How does a small protein grip a surface made largely of loops and short, modestly polar side chains? The site here, on a fimbria/pilus chaperone family protein from Enterobacteriaceae, mixes threonines, prolines and glycines with a few charges, so a binder has to balance close packing against the needs of polar groups. Our binder is a nanobody. All structures and changes in binding here are computed, not measured.

The target sequence: MNVDGEDDTIKLLPTQPVVRVEGGKTQQVRFILKTEKPLITEHLKRVIFEGIPPKIPGSNKIGITIRQNLPVLIHPEGLPERKDPWTLLTWHKEGNQLKVTNPGPYVVRLAQQFVTLPSKTQFDLGRTYLLPGQHITLSSASSLTADNEVRFVPVSRYGVQVSEFIASLN

The starting nanobody, which is our first baseline: QVQLVETGGGLVQPGGSLRLSCTASGFTIGDKIMTWYRQAPGKQRELVAVITPEEGTTNYTDSVRGRFTISRDNTKNMVYLQMNSLKPEDTAVYYCNVLGRYSWGQGTQVTVSS

Modelled complex:
């Protein structure tokens, strides 16, 4: 599955798309990554895991399907790991507009909501990530001229929120 | 064809300064994210500095923040890296690139030696 703005020629394919797992057991799932070109930046895909309960003959019970939609970070060989790629984000203001850009080769994950300081004007990014090279422009009801910082919550490469980060807003 | 040529490297004492230049040909840099990387002996190439196309907003890896300054001159199709307060750990081959480009130039050697 693809996310908005990701290269759809990059395929993440399960080797066994349907498997049976007995109660109390675990099943390893393998994926094959198919690309047209060697990867030079990180990429983000999503995988859906769906648990379908067995049919029980003669039961009036309604089966419940549980679905999980998990992000998969694809890190290319030869790209050094970076623990804090959110520190590379650039934050720019013009009038009542704010533009965030991810200029690095890493996928940056963050909480959707953030504020500018000192006014504490709130923004909603509308997503939880920025792919390499992506930018998003957001508008405020009022001018941002007096604000000079952004406070946001990064998300680590392992999907865990980390300490708030304060970046310059220029 | 697309080329990026790095110049301005050399031997300098700790605390010294150097200014690297990157000349682009075959494309215009005005709407591109431009980057400087470096590769020390036996290490992987690492990102050092980035500059965005609009207003030239910049960012840096922590080890060079406050010491290095990236800039661009779109009319000359050039990117620069001003390196101040140089340390022995800044010794590396420095490369300029554009985000998403697979090919690398020759780079320019910077050596900081006491």
């Amino acid at each position: 599955m693809n996310v908005d703005g990701e290269d759809d020629t990059i395929k993440l394919l399960p080797t066994q798309p349907v498997v049976r797992v007995e109660g109390g057991k675990t099943q390893q799932v393998r994926f094959i990554l198919k690309t047209e070109k060697p990867l030079i930046t990180e990429h983000l895909k999503r995988v859906i895991f769906e648990g379908i309960p067995p049919k029980i003959p003669g039961s009036n019970k309604i089966g419940i399907t549980i679905r999980q939609n998990l992000p998969v970070l694809i890190h290319p060989e030869g790209l050094p790991e970076r623990k804090d790629p959110w520190t590379l984000l650039t934050w720019h203001k013009e009038g009542n507009q704010l533009k965030v850009t991810n200029p690095g080769p890493y996928v940056v994950r963050l909480a959707q909501q953030f504020v500018t300081l000192p006014s504490k004007t709130q923004f909603d990014l509308g997503r939880t990530y920025l792919l390499p090279g992506q930018h998003i422009t957001l508008s405020s009801a009022s001018s941002l001229t007096a604000d000079n910082e952004v406070r946001f919550v990064p998300v680590s490469r392992y999907g865990v929120q980390v300490s708030e980060f304060i970046a310059s807003l220029n | 064809q697309v080329q990026l040529v790095e110049t301005g490297g050399g031997l300098v004492q700790p605390g010294g300064s150097l200014r690297l230049s990157c000349t682009a040909s075959g494309f215009t840099i005005g709407d591109k994210i431009m980057t400087w990387y470096r590769q020390a002996p036996g290490k992987q190439r690492e990102l050092v500095a980035v500059i965005t196309p609009e207003e030239g907003t910049t960012n840096y890896t922590d080890s060079v923040r406050g010491r290095f300054t990236i800039s661009r001159d779109n009319t000359k199709n050039m990117v620069y890296l001003q390196m101040n307060s140089l340390k022995p750990e800044d010794t590396a081959v420095y490369y300029c690139n554009v985000l998403g480009r697979y090919s690398w130039g020759q780079g320019t050697q910077v050596t900081v030696s006491s």

Positions count straight along each chain, without antibody numbering.

The first design changes I to L at position 33, in CDR1. According to the prediction, it binds far worse than the baseline. The isoleucine rests against the target's P103 and G133, while the leucine version finds no reliable pose. Moving a branch by one carbon may be enough to spoil the fit.

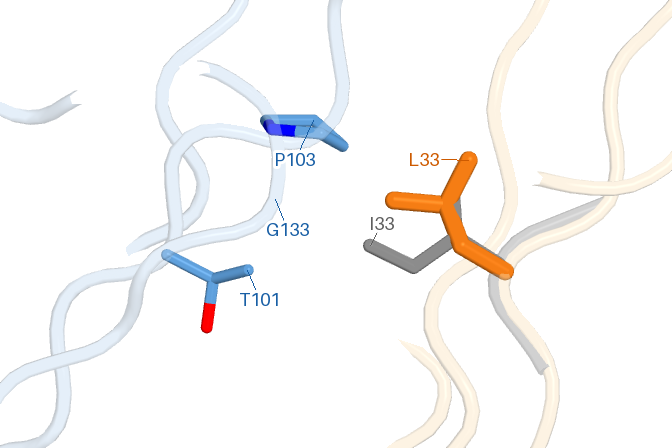
I to L at position 33, overlaid on the earlier pose, with the old side chain gray, the new one orange and target T101, P103 and G133 blue. Throughout, dashed lines are the polar contacts of just the one model drawn; the text counts only contacts that most of the models share.

Next comes N to L at position 59, in CDR2, which seems to hurt predicted binding badly. The asparagine hydrogen-bonds to the backbone of target T87, L88 and L89 and lies against L88. Leucine is similar in size but lacks the amide, which probably explains why no convincing complex emerges.

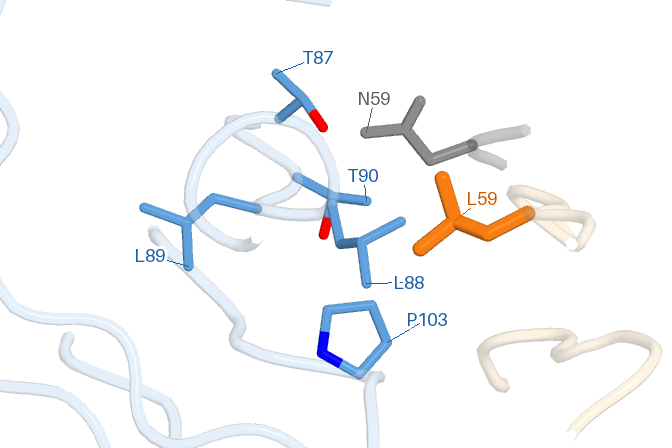
N to L at position 59, with target T87, L88, L89 and T90.

Judged against the baseline, G to P at position 100, in CDR3, confers greatly diminished binding in the model. The glycine only grazes target I40, and the variant cannot be placed with confidence. Proline may deny the loop a shape that glycine allows.

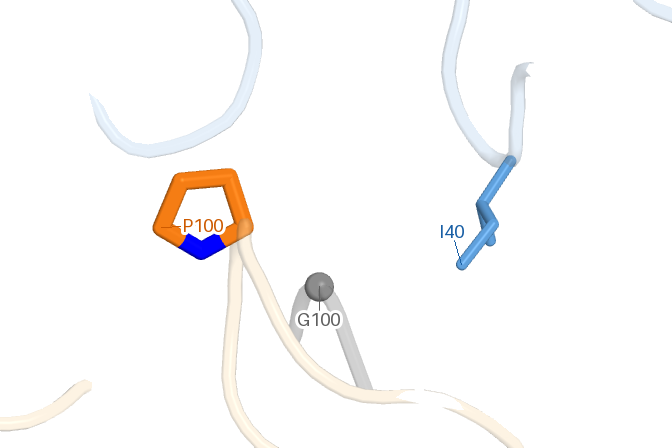
G to P at position 100, with target I40.

Introducing L to V at position 99, also in CDR3, sharply lowers predicted affinity. The leucine brushes target T41, P103, G104, P105, P132 and G133. With the shorter valine the pose becomes uncertain, suggesting that these light contacts matter together.

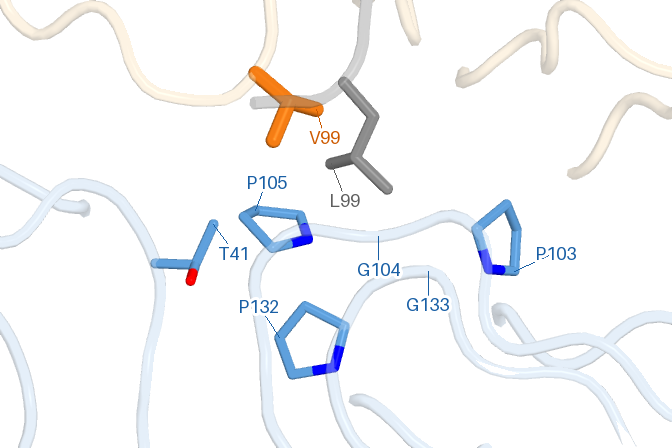
L to V at position 99, with target T41, P103 to P105, P132 and G133.

A design with N to P at position 59 is expected to bind much less avidly than the baseline. No dependable pose remains. Like leucine, proline has no side-chain amide to offer the backbone of target T87 to L89, and it also constrains the binder's own chain.

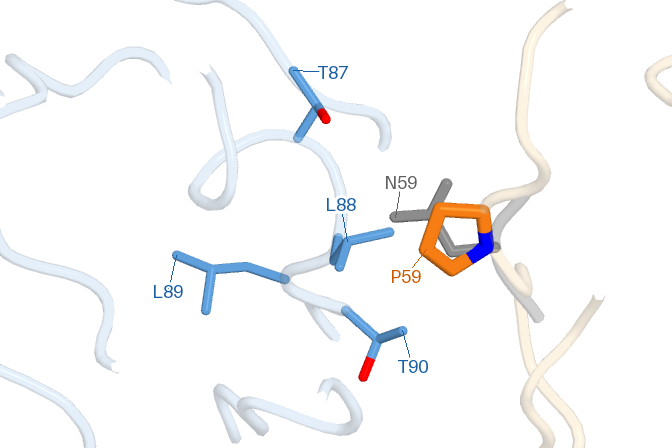
N to P at position 59, with target T87 to T90.

The binder bearing L to M at position 99 is predicted to stick far worse than the baseline. Methionine is hydrophobic and long enough to reach the target loops around G104 and P132, yet it yields no trustworthy pose. Leucine's branched shape appears to count.

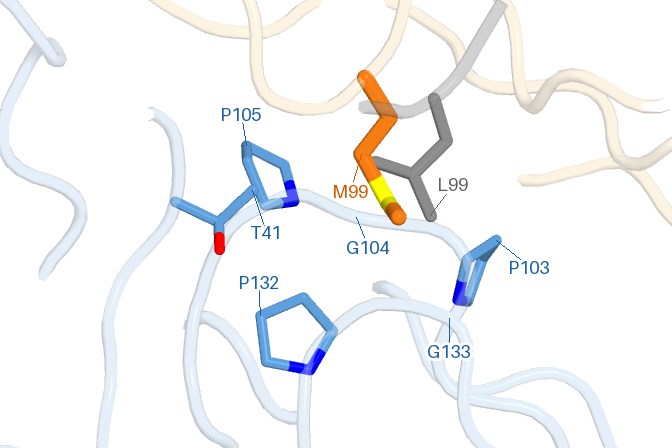
L to M at position 99, with target T41, P103 to P105, P132 and G133.

With I to K at position 33, the prediction is for much weaker binding. The contact with target P103 and G133 gives way to an unresolved pose. Neither residue offers a countercharge for lysine, and both substitutions here suggest that isoleucine's particular shape suits the spot.

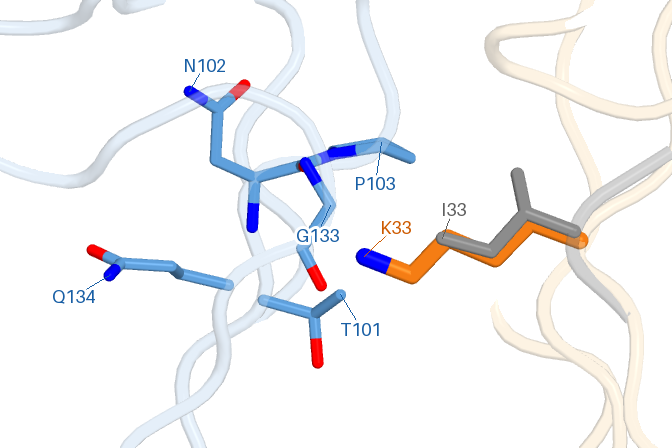
I to K at position 33, overlaid on the earlier pose, with target T101, P103 and G133.

Changing T to L at position 52, in CDR2, seems to help binding in the model. Threonine leans on target T101 alone, whereas leucine spans T90, T101 and P103. Threonine methyl groups and a proline ring plausibly make a good nonpolar bed for it. Elsewhere, binder E55 gains a salt bridge to target K99, and binder L99 settles against target G104. This design becomes the baseline.

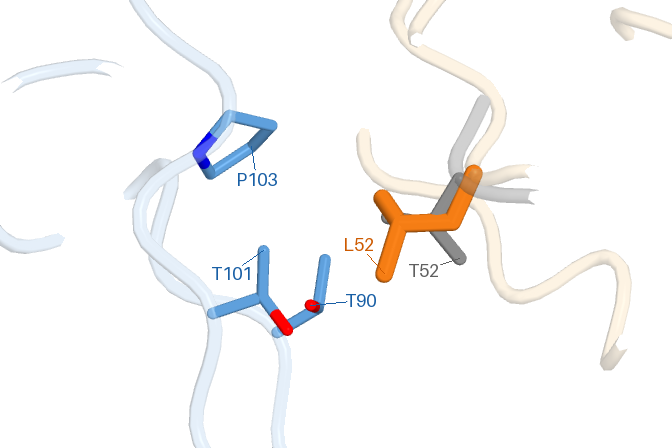
T to L at position 52, with target T90, T101 and P103.

Against that baseline, Y to G at position 102, in CDR3, confers improved predicted binding. Tyrosine presses on target I40, which glycine scarcely reaches. Lost contact does not explain a gain, though shedding the ring might let the loop sit more comfortably. The baseline now carries both L52 and G102.

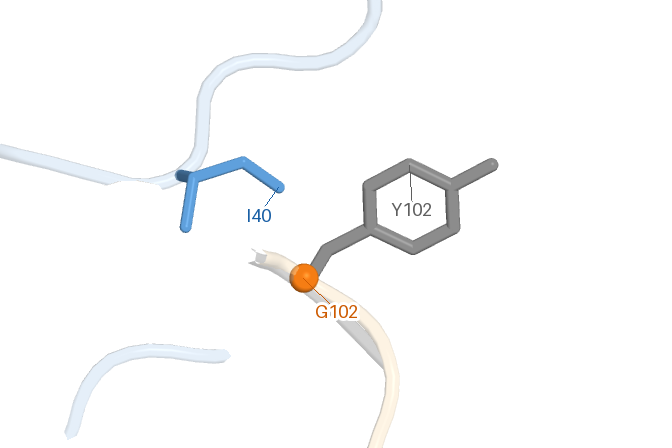
Y to G at position 102, with target I40.

Introducing L to V at position 99 on this new background lowers computed affinity steeply. The leucine now packs against target G104 and P105, and valine again leaves the complex poorly defined. The two retained changes do not appear to make up for the misfit.

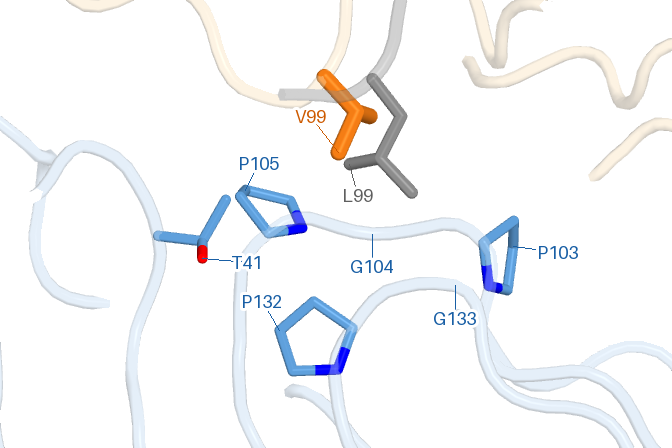
L to V at position 99, with target G104, P105 and their neighbors.

The design with D to N at position 31, in CDR1, is expected to bind about as well as the baseline. Neither side chain makes lasting contact with the target, so removing the charge probably matters little. The baseline keeps its aspartate.

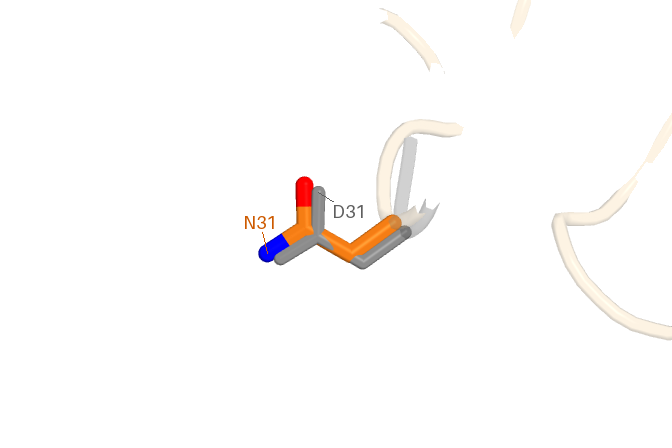
D to N at position 31, with no target residue close enough to draw.

Carrying G to P at position 100, the current binder is predicted to stick far worse than the baseline. Glycine skims target I40 and T41, and proline once more produces no credible pose. With so little contact to lose, loop geometry is the likelier cause.

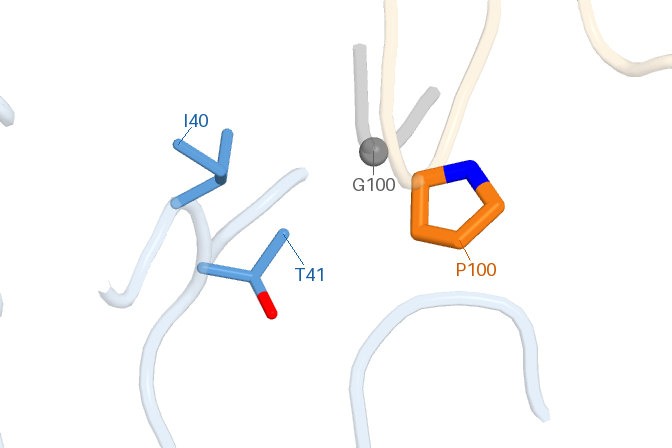
G to P at position 100, overlaid on the earlier pose, with target I40 and T41.

According to the prediction, R to P at position 101 also binds far worse. This CDR3 arginine makes only glancing contact with target I40, too little to explain why the variant has no settled pose. Proline may distort the loop that presents the binder's L99.

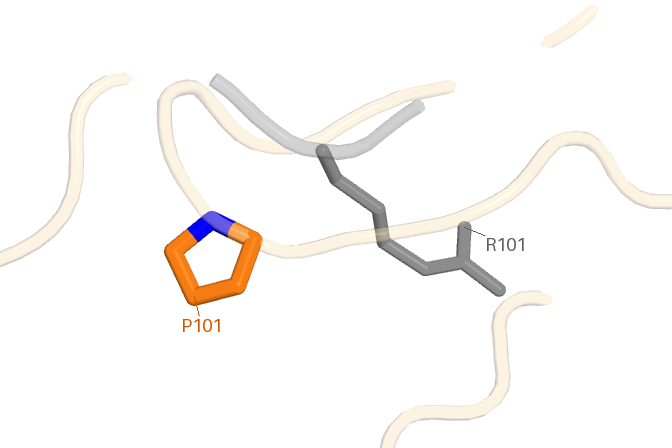
R to P at position 101, overlaid on the earlier pose, with no target residue close enough to draw.

Changing L to G at position 99 seems to do serious harm to modelled binding. The side chain that lay against target G104 and P105 is gone, and so is any clear pose. Shorter, unbranched and absent side chains have all fared poorly here, which points to a close match with leucine.

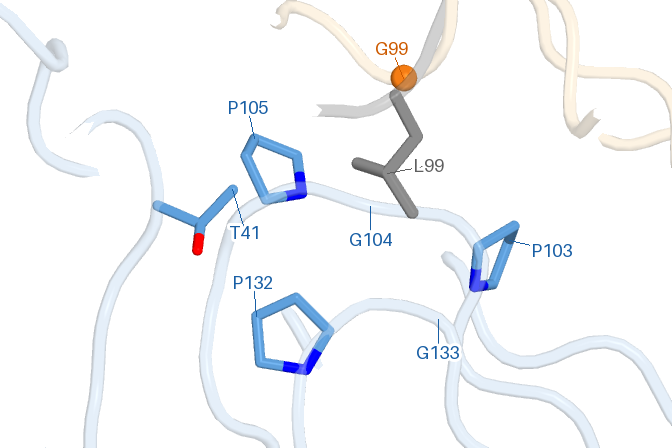
L to G at position 99, overlaid on the earlier pose, with target G104, P105 and their neighbors.

Relative to the baseline, E to L at position 55, in CDR2, confers much weaker predicted binding. Glutamate lies against target H92 and forms a salt bridge with target K99. Leucine loses the bridge and hardly meets H92, so this patch appears to favor a negative charge over a greasy side chain.

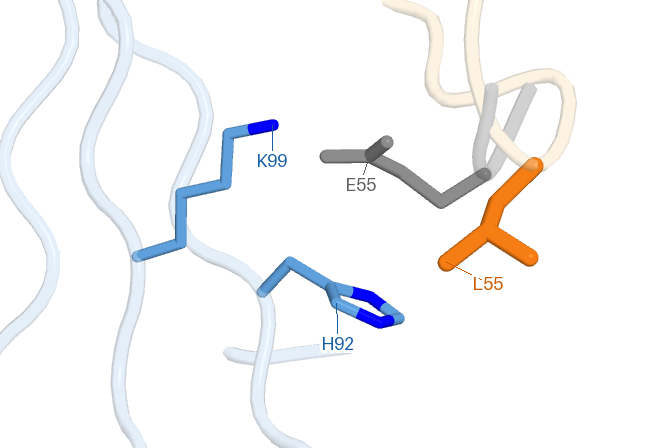
E to L at position 55, with target H92 and K99.

Introducing N to L at position 59 into the current baseline greatly lowers predicted affinity. As before, the hydrogen bonding to the backbone of target T87 to L89 has no replacement, and the pose is uncertain. Better packing at position 52 does not seem to compensate.

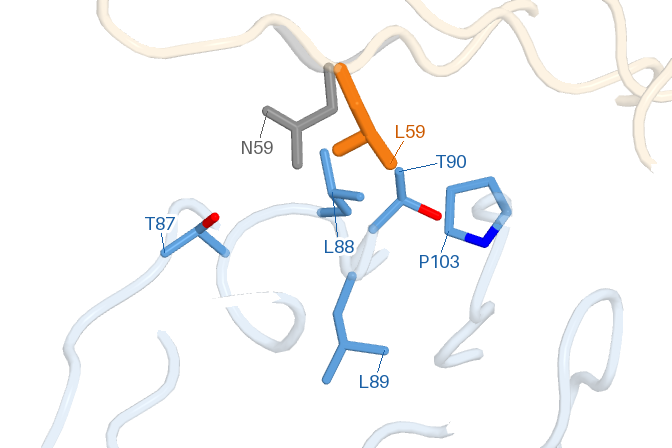
N to L at position 59, overlaid on the earlier pose, with target T87 to T90 and P103.

A design with G to F at position 100 is expected to bind far less avidly than the baseline. Where glycine only skims target I40 and T41, phenylalanine packs against T41 and P132, so the added contact does not explain the result. Taken with proline, it suggests that the loop needs glycine's small size or backbone freedom.

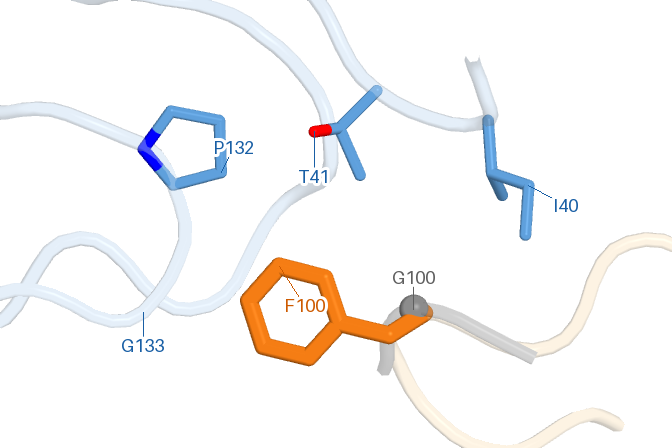
G to F at position 100, with target I40, T41, P132 and G133.

The best design overall combines T to L at position 52 with Y to G at position 102. It is predicted to bind better than the starting nanobody, with moderate confidence in the modelled interface.

Its sequence: QVQLVETGGGLVQPGGSLRLSCTASGFTIGDKIMTWYRQAPGKQRELVAVILPEEGTTNYTDSVRGRFTISRDNTKNMVYLQMNSLKPEDTAVYYCNVLGRGSWGQGTQVTVSS

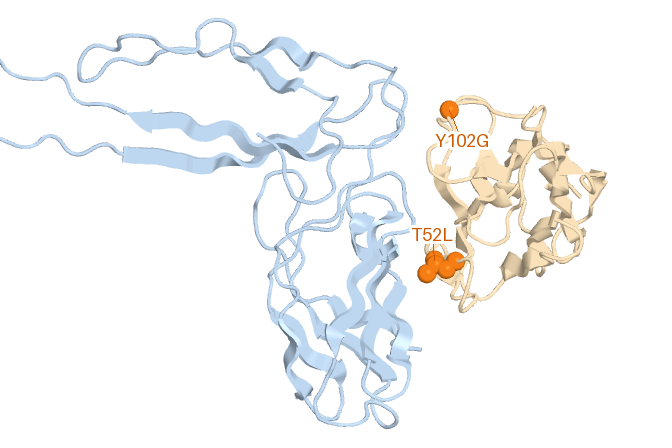
The final complex, with the target pale blue, the binder pale orange and the side chains that differ from the start as orange spheres.

So what does this target want? The predictions favor well-fitted nonpolar side chains around its P103 to P105 loop: binder I33 against P103, L52 across T90, T101 and P103, and L99 against G104 and P105. They also favor two polar anchors, an asparagine at binder position 59 for the backbone of target T87 to L89, and a glutamate at 55 for target K99 and H92. Binder Q44, L47, V50 and T57 add packing, and binder D62 sits near the like charge of target D84, but none of these was varied.

In CDR3, the predictions favor glycine at 100 and glycine over tyrosine at 102. They argue against proline at 59, 100 or 101, a bulky ring at 100, a lysine at 33, and trading either polar anchor for leucine. Even conservative swaps at 33 and 99 look costly, so shape appears to matter here as much as hydrophobicity.